# Side-chain substitutions in a minibinder against cyanobacterial ribonuclease HII

The target is ribonuclease HII from Cyanobacteriota, an enzyme that cleaves the RNA in RNA–DNA hybrids.

Target sequence: MELVAGLDEVGRGAWFGPVVAAAVIMPLGGWHSGITDSKKLSPRRRRQLVEVVKREAIAWGIGVVDVAEIDRFNILQASLLAMERGLAGLGVVPHHCLVDGRDRLRWREVAPIPQTTIVGGDGLSMAIGAASIVAKVYRDDLIGAMASIYRGYDLENNKGYGTPKHRQGIAKLGLTDQHRRSFRLL

Starting sequence of the 68-residue minibinder: MDERLERLFRNPKFQRVMRDWLEMKERAERNGRPFDPSRGGAPFPRGVLSAELRARLMEETAERLAAQ

Co-folded model of the target and the binder:
């Protein structure tokens, strides 16, 4: 039985917080109803679908790369590393990886696995689409929980992205230790 | 101090994050793979909470989730 993991990340463009990726192995023969790019779904629909994905997936894993690591490496390498950490979270080794985007995994922390990159893969592959949903729901919850600690940046709404209200918060309160200092934020 | 911790425990978003993280940890341990928090797998980035407080949070969250 061939195990194929789909991989995607979320939070690459955010000013605040980690980048998150997921790896998902879906059963062959295709559950594909309602799975699309996580950004096109309402938050309510995404919440419903993530529970379906976790129930129906053979395995799923989540990887997190924090702000210090983003600043040390760069956002591209951090995104790829998050996907590797998602693979580590699966608890099994897939036979093949389908990676959203155009950049191949570098195998910094995980033994090499055959991989294929797919531009726009979250709209083309059910496994990548499922990974995008898992990553998005996890990161949104994580940032939302952090919002109760880091107040004044409108994080519950902007999810760490650079909105006018986030900029206003930085002007009033300054940067936190979870703001990405390697980014041009102002 | 204890008010921020109690508010965090009551946050449904935190509970979902912790549940996912704990499930991955348990799966790794069942498969004989040590779960290494230094690889950034913990639910909060380093520096948000002390190591002792993080351990306490994880233990209490696991107890609350298991009681459901």
């Amino acid at each position: 039985m061939e195990l194929v993991a789909g991989l995607d990340e979320v939070g690459r463009g955010a000013w605040f917080g980690p980048v998150v990726a997921a790896a998902v192995i879906m059963p062959l023969g295709g559950w594909h109803s309602g799975i699309t790019d996580s950004k096109k779904l309402s938050p309510r629909r995404r919440r419903q679908l993530v529970e379906v994905v976790k129930r129906e997936a053979i395995a799923w894993g989540i990887g997190v790369v924090d702000v210090a690591e983003i600043d040390r490496f760069n956002i591209l390498q951090a995104s790829l590393l998050a996907m590797e950490r998602g693979l580590a979270g699966l608890g099994v080794v897939p036979h093949h990886c389908l990676v959203d985007g155009r950049d191949r995994l570098r195998w910094r922390e995980v033994a090499p696995i055959p991989q294929t990159t797919i531009v726009g893969g979250d709209g083309l592959s059910m496994a990548i689409g499922a990974a995008s949903i898992v990553a998005k729901v996890y990161r949104d919850d994580l940032i939302g929980a952090m919002a109760s600690i880091y107040r004044g940046y409108d994080l519950e709404n902007n999810k760490g992205y650079g909105t006018p209200k986030h900029r206003q918060g930085i002007a009033k309160l300054g940067l936190t230790d979870q703001h990405r200092r390697s980014f041009r934020l102002l | 101090m204890d008010e921020r911790l109690e508010r965090l425990f009551r946050n449904p978003k935190f509970q979902r994050v912790m549940r996912d993280w704990l499930e991955m940890k348990e799966r790794a341990e069942r498969n004989g793979r040590p779960f290494d928090p230094s690889r950034g797998g913990a639910p909060f980035p380093r520096g948000v909470l002390s190591a002792e407080l993080r351990a306490r949070l994880m233990e209490e969250t696991a107890e609350r989730l298991a009681a459901q």

The site centres on the target helix running through Tyr138, Asp141, Leu142, Ala145 and Ile149, flanked by the strand containing Trp60 and by loops bearing Pro18 and Gln178. The binder meets it with its first two helices and a long loop. All structures and changes in binding described here come from computation rather than experiment. Each trial is compared with the baseline, the best design up to that point.

## Trial 1: R39K/F44Y

With R39K/F44Y in place, predicted binding stays about level. The binder's residue 39 keeps its hydrogen bond to target Arg85, a bond made through the backbone and so available to either side chain. In the same loop, Phe44 lies against target Leu142, Ala145 and Met146, whereas Tyr44 finds no lasting partner. New contacts from binder Asn11 and Phe14 to target Ala145 may compensate. The starting design remains the baseline.

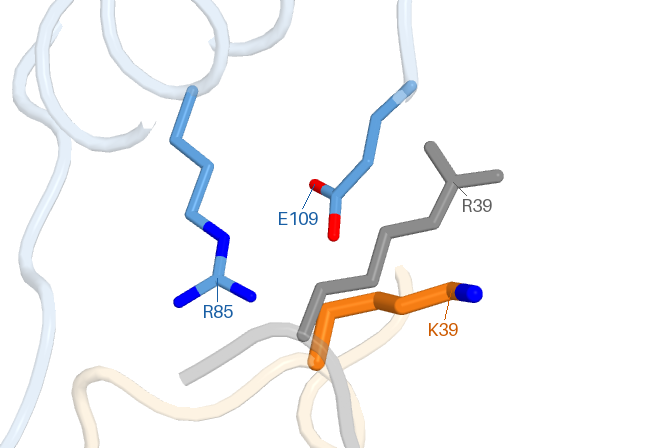
R39K beside target Arg85 and Glu109, with the old side chain in gray, the new one in orange and target residues in blue. Throughout, dashed lines are the polar contacts of just the one model drawn; a bond that most other predictions lack is treated as absent in the text.

## Trial 2: K13N/V17L

If the binder is edited by K13N/V17L, it is predicted to bind more strongly. Both positions lie in its second helix. Asn13 keeps the contacts of Lys13 with target Asp141 and Gly144, adds Ala145, and removes a positive charge near target Lys159. Leu17 meets the same target residues as valine, Tyr138, Asp141 and Leu142, with a larger nonpolar side chain. Less repulsion or a fuller fit could explain the gain, and both substitutions are carried forward.

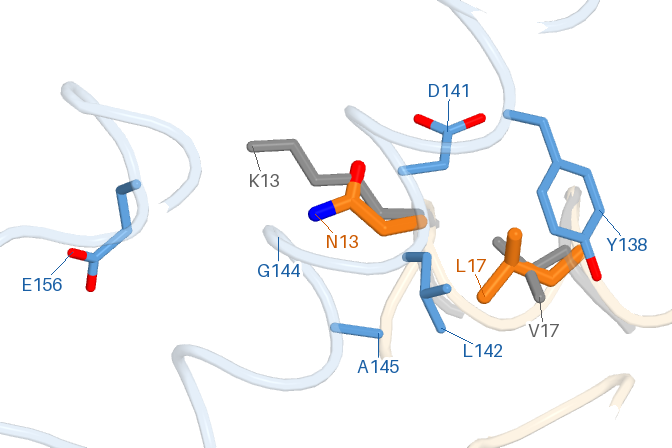
K13N and V17L among target Tyr138, Asp141, Leu142, Gly144, Ala145 and Glu156.

## Trial 3: R4L/D36Y

R4L/D36Y may render the binder more potent than the baseline, according to the prediction. In the first helix, Arg4 has no stable partner, but Leu4 reaches target Ile149, a natural match for an aliphatic side chain. Loop position 36 makes no persistent target contact as either residue. Nearby in the first helix, binder Arg7 gains a hydrogen bond to the backbone of target Ser148, and just beyond it Asn11 bonds to Ser148 and the Gly144 backbone. Their separate contributions are unknown, but both substitutions join the baseline.

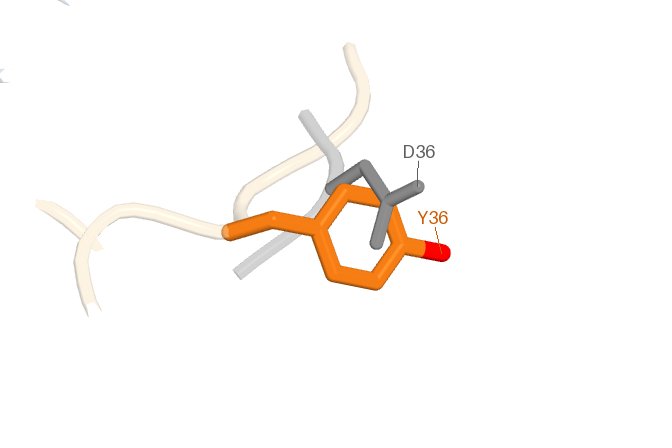
D36Y, with no target residue near enough to be drawn.

## Trial 4: N13Y/L22K

The interface predicted for N13Y/L22K is worse than that of the baseline, which is retained. By this stage binder Asn13 forms a hydrogen bond to target Asp141. Tyr13 touches Asp141, Gly144 and Ala145 but lacks that bond, and binder Asn11 loses its bonds to Gly144 and Ser148. The ring may be too bulky for this close approach between helices. Position 22, also in the second helix, stays out of the interface but could affect the binder's fold.

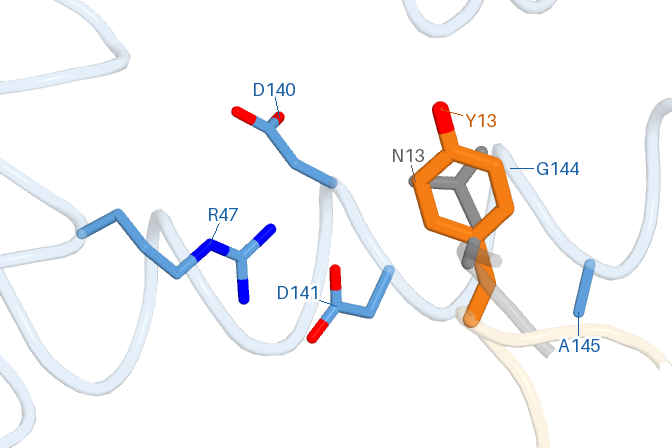
N13Y near target Arg47, Asp140, Asp141, Gly144 and Ala145.

## Trial 5: R46K/G47R

The R46K/G47R change seems to hurt predicted binding severely and is discarded. In the binder's loop, Arg46 forms a salt bridge with target Asp66, while Lys46 only grazes Asp66 and Gln178. Gly47 sits at the fringe of target Tyr150, Asp177 and Gln178, and Arg47 merely brushes Asp177. The lost bridge may matter, as may replacing glycine, which permits backbone shapes that other residues resist.

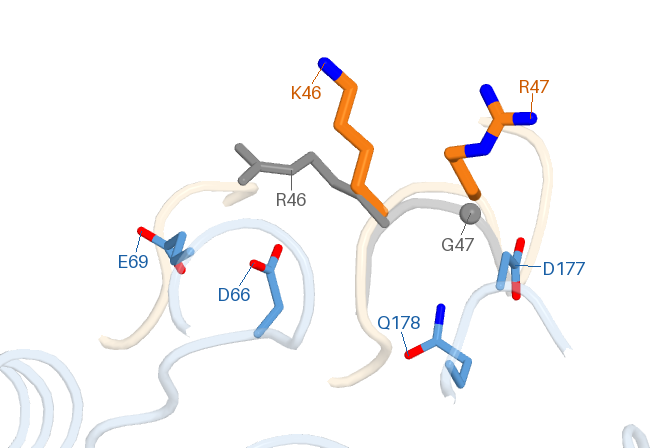
R46K and G47R near target Asp66, Glu69, Asp177 and Gln178.

## Trial 6: N13E/L22K

With N13E/L22K in place, predicted binding falls, so the baseline stands. Binder Glu13 still touches target Asp141 and Gly144, but an ionized carboxylate cannot donate the hydrogen bond that asparagine offers Asp141. Binder Asn11 again loses its bond to Gly144. Although Lys22 remains away from the target, it appears both here and in trial 4, so neither loss can be assigned to position 13 alone.

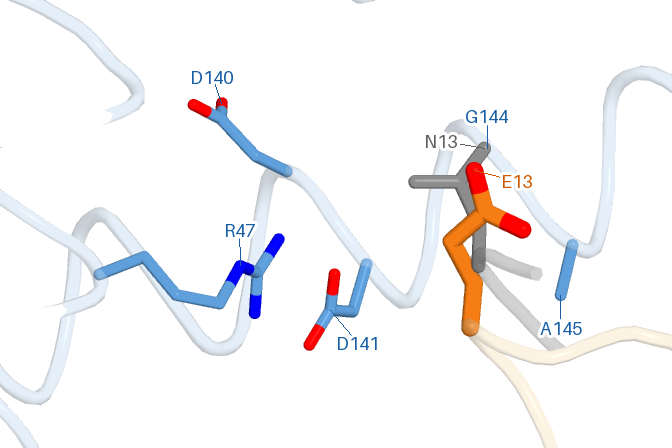
N13E near target Arg47, Asp140, Asp141, Gly144 and Ala145.

## Trial 7: L8Y/F44L

A binder carrying L8Y/F44L is expected to bind less strongly, and the pair is not kept. Binder Phe44 covers target Leu142, Ala145, Met146 and Ile149, whereas the smaller Leu44 only skims the first three. In the first helix, Tyr8 preserves the contact of leucine with Ile149, but binder Leu4 loses that partner and Arg7 loses its bond to Ser148. Thinner coverage of the hydrophobic patch and crowding by tyrosine are both plausible causes.

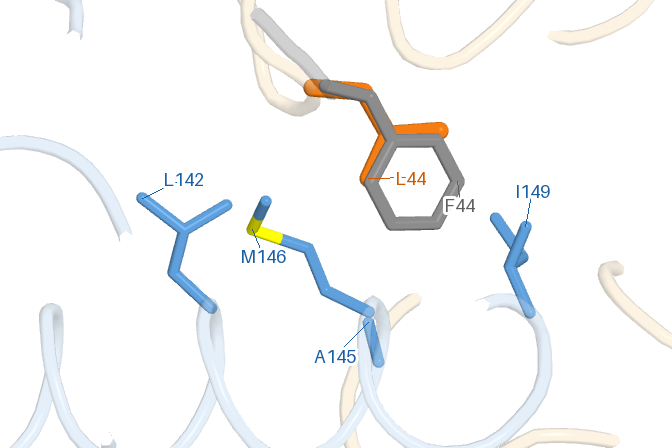
F44L facing target Leu142, Ala145, Met146 and Ile149.

## Trial 8: R33H/P43V

R33H/P43V may make the binder less potent in the model, leaving the baseline unchanged. The direct contacts of these loop positions do not explain the loss: residue 33 still meets target Gly91, and residue 43 remains marginal to Tyr138 and Leu142. Elsewhere, the hydrogen bonds from binder Asn11 to target Gly144 and from Asn13 to Asp141 disappear. Removing a rigid proline could have altered how the binder sits.

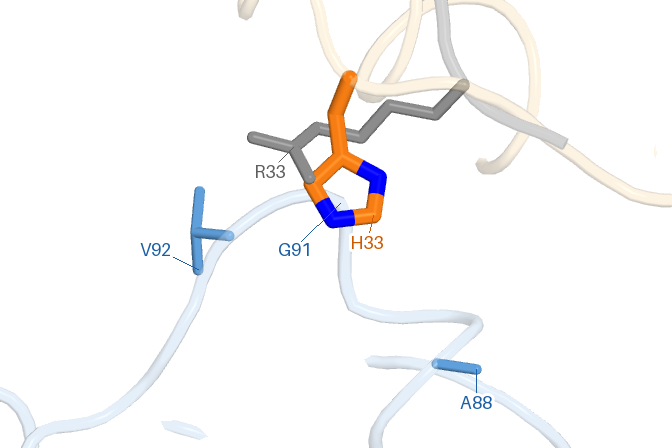
R33H beside target Ala88, Gly91 and Val92.

## Trial 9: F14N/L49I

The predicted interface for F14N/L49I is far worse, and the variant is dropped. Before the change, Phe14 in the binder's second helix rests against target Ala145, and Leu49 in its loop lightly touches Ile149. The variant cannot be placed reliably on the target, so its contacts are unknown. Exchanging a large hydrophobic ring for a small amide could weaken both interface and fold, though the β-branched isoleucine may contribute too.

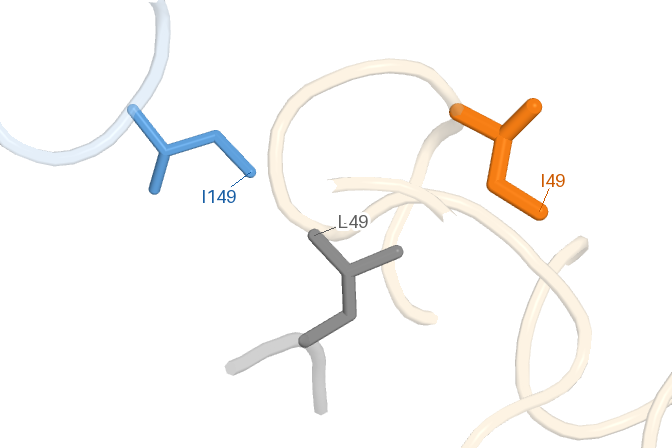
L49I near target Ile149, with the variant superimposed on the earlier design's pose.

## Trial 10: R16E/M18L

The R16E/M18L change seems to help predicted binding, and it becomes part of the baseline. In the binder's second helix, Arg16 forms a salt bridge with target Asp141 but also presses against the like-charged target Arg47. Glu16 gives up both interactions and lies near target Glu51, another like charge. Relief of the arginine pairing may outweigh these costs. Alternatively, Leu18, which like methionine has no lasting target contact, may stabilize the binder itself.

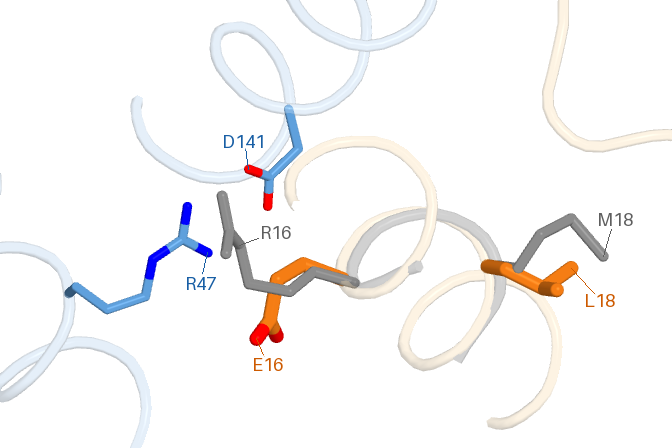
R16E and M18L, with target Arg47 and Asp141.

## Trial 11: N13H/P43M

With N13H/P43M in place, predicted binding falls sharply, and the pair is set aside. Binder His13 keeps the hydrogen bond to target Asp141, adds one to Glu156 and touches Ala145, while Met43, like proline, stays at the edge of the interface. These local contacts do not account for the result. Elsewhere, binder Glu16 moves against the like-charged Asp141, and Leu4 and Phe14 lose their hydrophobic partners, suggesting an unfavorable shift in position.

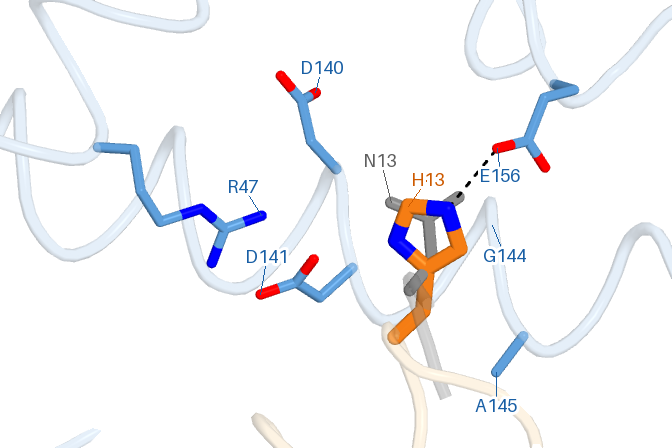
N13H among target Arg47, Asp140, Asp141, Gly144, Ala145 and Glu156.

## Trial 12: P45G/V48S

If P45G/V48S is introduced, the binder is predicted to bind much less strongly, so it is not adopted. In the binder's loop, Pro45 rests on target Pro18, and Val48 fits against Ile149, Tyr150 and Gln178. Gly45 only brushes target Asp66, while Ser48 leaves Ile149 and keeps faint contact with the other two. Both substitutions remove nonpolar surface, and glycine probably loosens the loop as well.

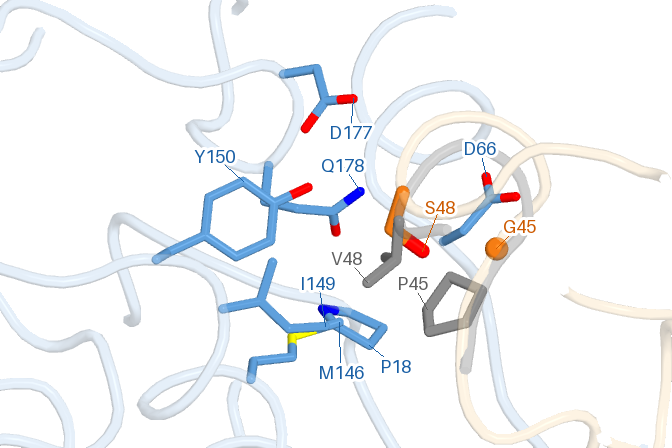
P45G and V48S near target Pro18, Asp66, Met146, Ile149, Tyr150, Asp177 and Gln178.

## Trial 13: R33M/R46V

R33M/R46V is predicted to render the binder far less potent, and the baseline holds. Binder Met33 meets target Gly91 as arginine does. Arg46 is only marginally in touch with target Gln178 in this baseline, and Val46 is similarly peripheral. Binder Met24 loses target Tyr138, but the contacts hardly explain so large a drop. Removing two positive charges might weaken longer-range attraction or disturb the loop.

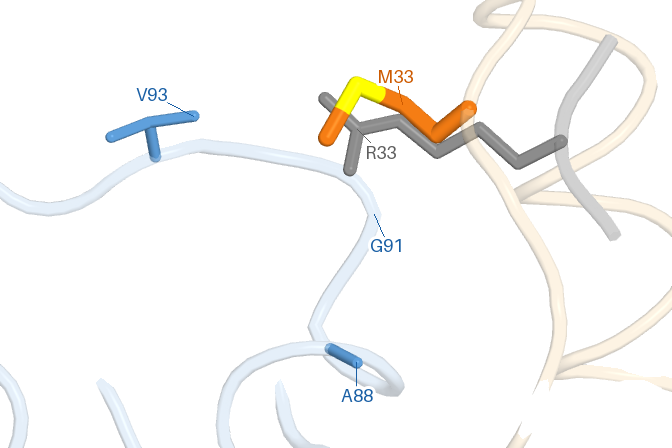
R33M beside target Ala88, Gly91 and Val93.

## Trial 14: L8Y/L17F

The computed interface for L8Y/L17F is much poorer than that of the baseline, which is kept. Binder Leu8 normally lies against target Ile149, and Leu17 against Tyr138 and Leu142. With both rings present, no dependable binding arrangement emerges. Tyr8 still allows one in trial 7, which suggests that Phe17 overfills its space, although the partner substitutions differ and the effect may be joint.

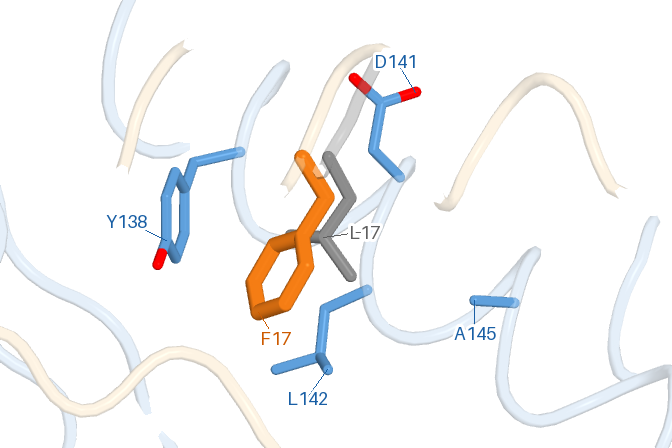
L17F facing target Tyr138, Asp141, Leu142 and Ala145.

## Trial 15: R7Y/R27H

The R7Y/R27H change seems to hurt predicted binding and is not carried forward. Binder Arg7 forms a hydrogen bond to the backbone of target Ser148, whereas Tyr7 only leans on that residue, though it removes a like charge near Arg151. In the second helix, Arg27 touches target Trp60 and bonds to its backbone, while His27 bonds to the Leu90 backbone instead. Arginine's reach and hydrogen-bond donors may suit these sites, and binder Leu4 and Val48 also lose target Ile149.

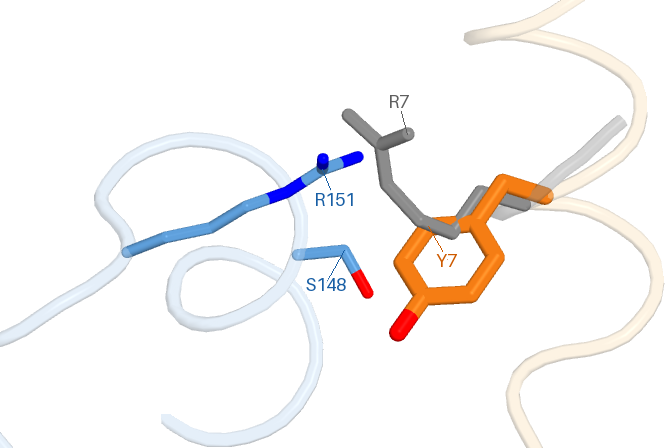
R7Y near target Ser148 and Arg151.

## Trial 16: N11F/P45F

With N11F/P45F in place, predicted binding drops steeply, and the baseline is unchanged. Asn11, in the loop between the binder's first two helices, forms hydrogen bonds to target Gly144 and Ser148. Phe11 can make neither, instead lying across Asp141, Gly144 and Ala145. Phe45 leaves the proline's partner, target Pro18, for Leu142, Ala145 and Met146, the patch that binder Phe44 covers in the baseline. The added hydrophobic contact apparently cannot replace specific bonds and loop shape.

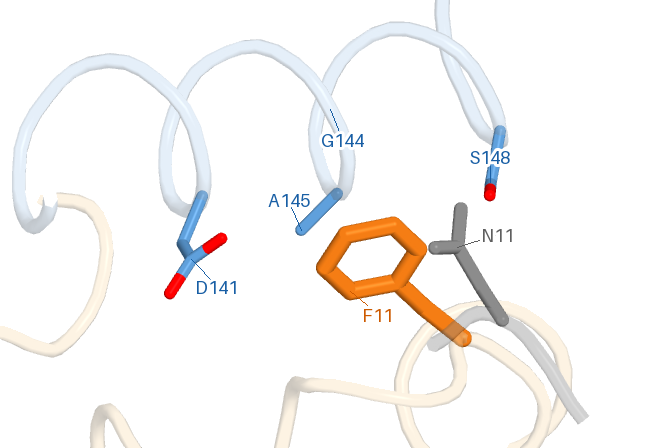
N11F near target Asp141, Gly144, Ala145 and Ser148.

## The final design

The best design overall is that of trial 10, carrying R4L/K13N/R16E/V17L/M18L/D36Y. It is predicted to bind far better than the starting design, and its interface is modelled with confidence.

Final sequence: MDELLERLFRNPNFQELLRDWLEMKERAERNGRPFYPSRGGAPFPRGVLSAELRARLMEETAERLAAQ

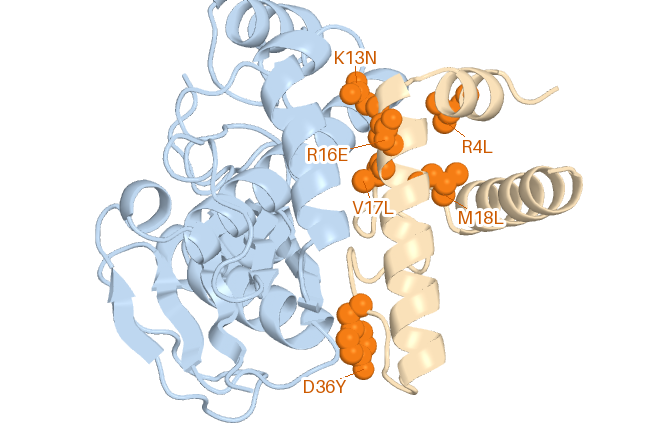
The whole final complex, with the target in pale blue, the binder in pale orange and the side chains that differ from the start as orange spheres.

## What the target wants from a binder

Because substitutions come in pairs, preferences at single positions remain inferences. The predictions favor nonpolar side chains of matched size along the target's central helix. Binder Leu4, Leu8, Val48 and Leu49 gather around target Ile149, Phe14 covers Ala145, and Leu17 meets Tyr138 and Leu142. In the loop, Phe44 spans the patch from Leu142 to Ile149, although tyrosine is tolerated there in the starting design alongside R39K, and Pro45 rests on target Pro18. Binder Met24 extends the nonpolar contact to target Trp60 and Ile62.

Around this core, the predictions favor compact, neutral amides at binder positions 11 and 13, bonding to target Gly144, Ser148 and Asp141, and arginines at 7 and 27, reaching the backbone of Ser148 and Trp60. Binder Arg19 and Asp20 add salt bridges to target Glu51 and Lys54, while glutamate appears preferable to arginine at position 16, near target Arg47.

The predictions disfavor variants with aromatic rings at binder positions 8, 11, 13 or 17, small polar residues at 14 or 48, or replacements for Pro43, Pro45, Gly47, Arg33 or Arg46, even where these make little direct contact. Extra contacts alone do not signal better predicted binding on this surface, since several weaker variants gain them while losing the Asn11 hydrogen bonds or part of the cover over Ala145 and Ile149.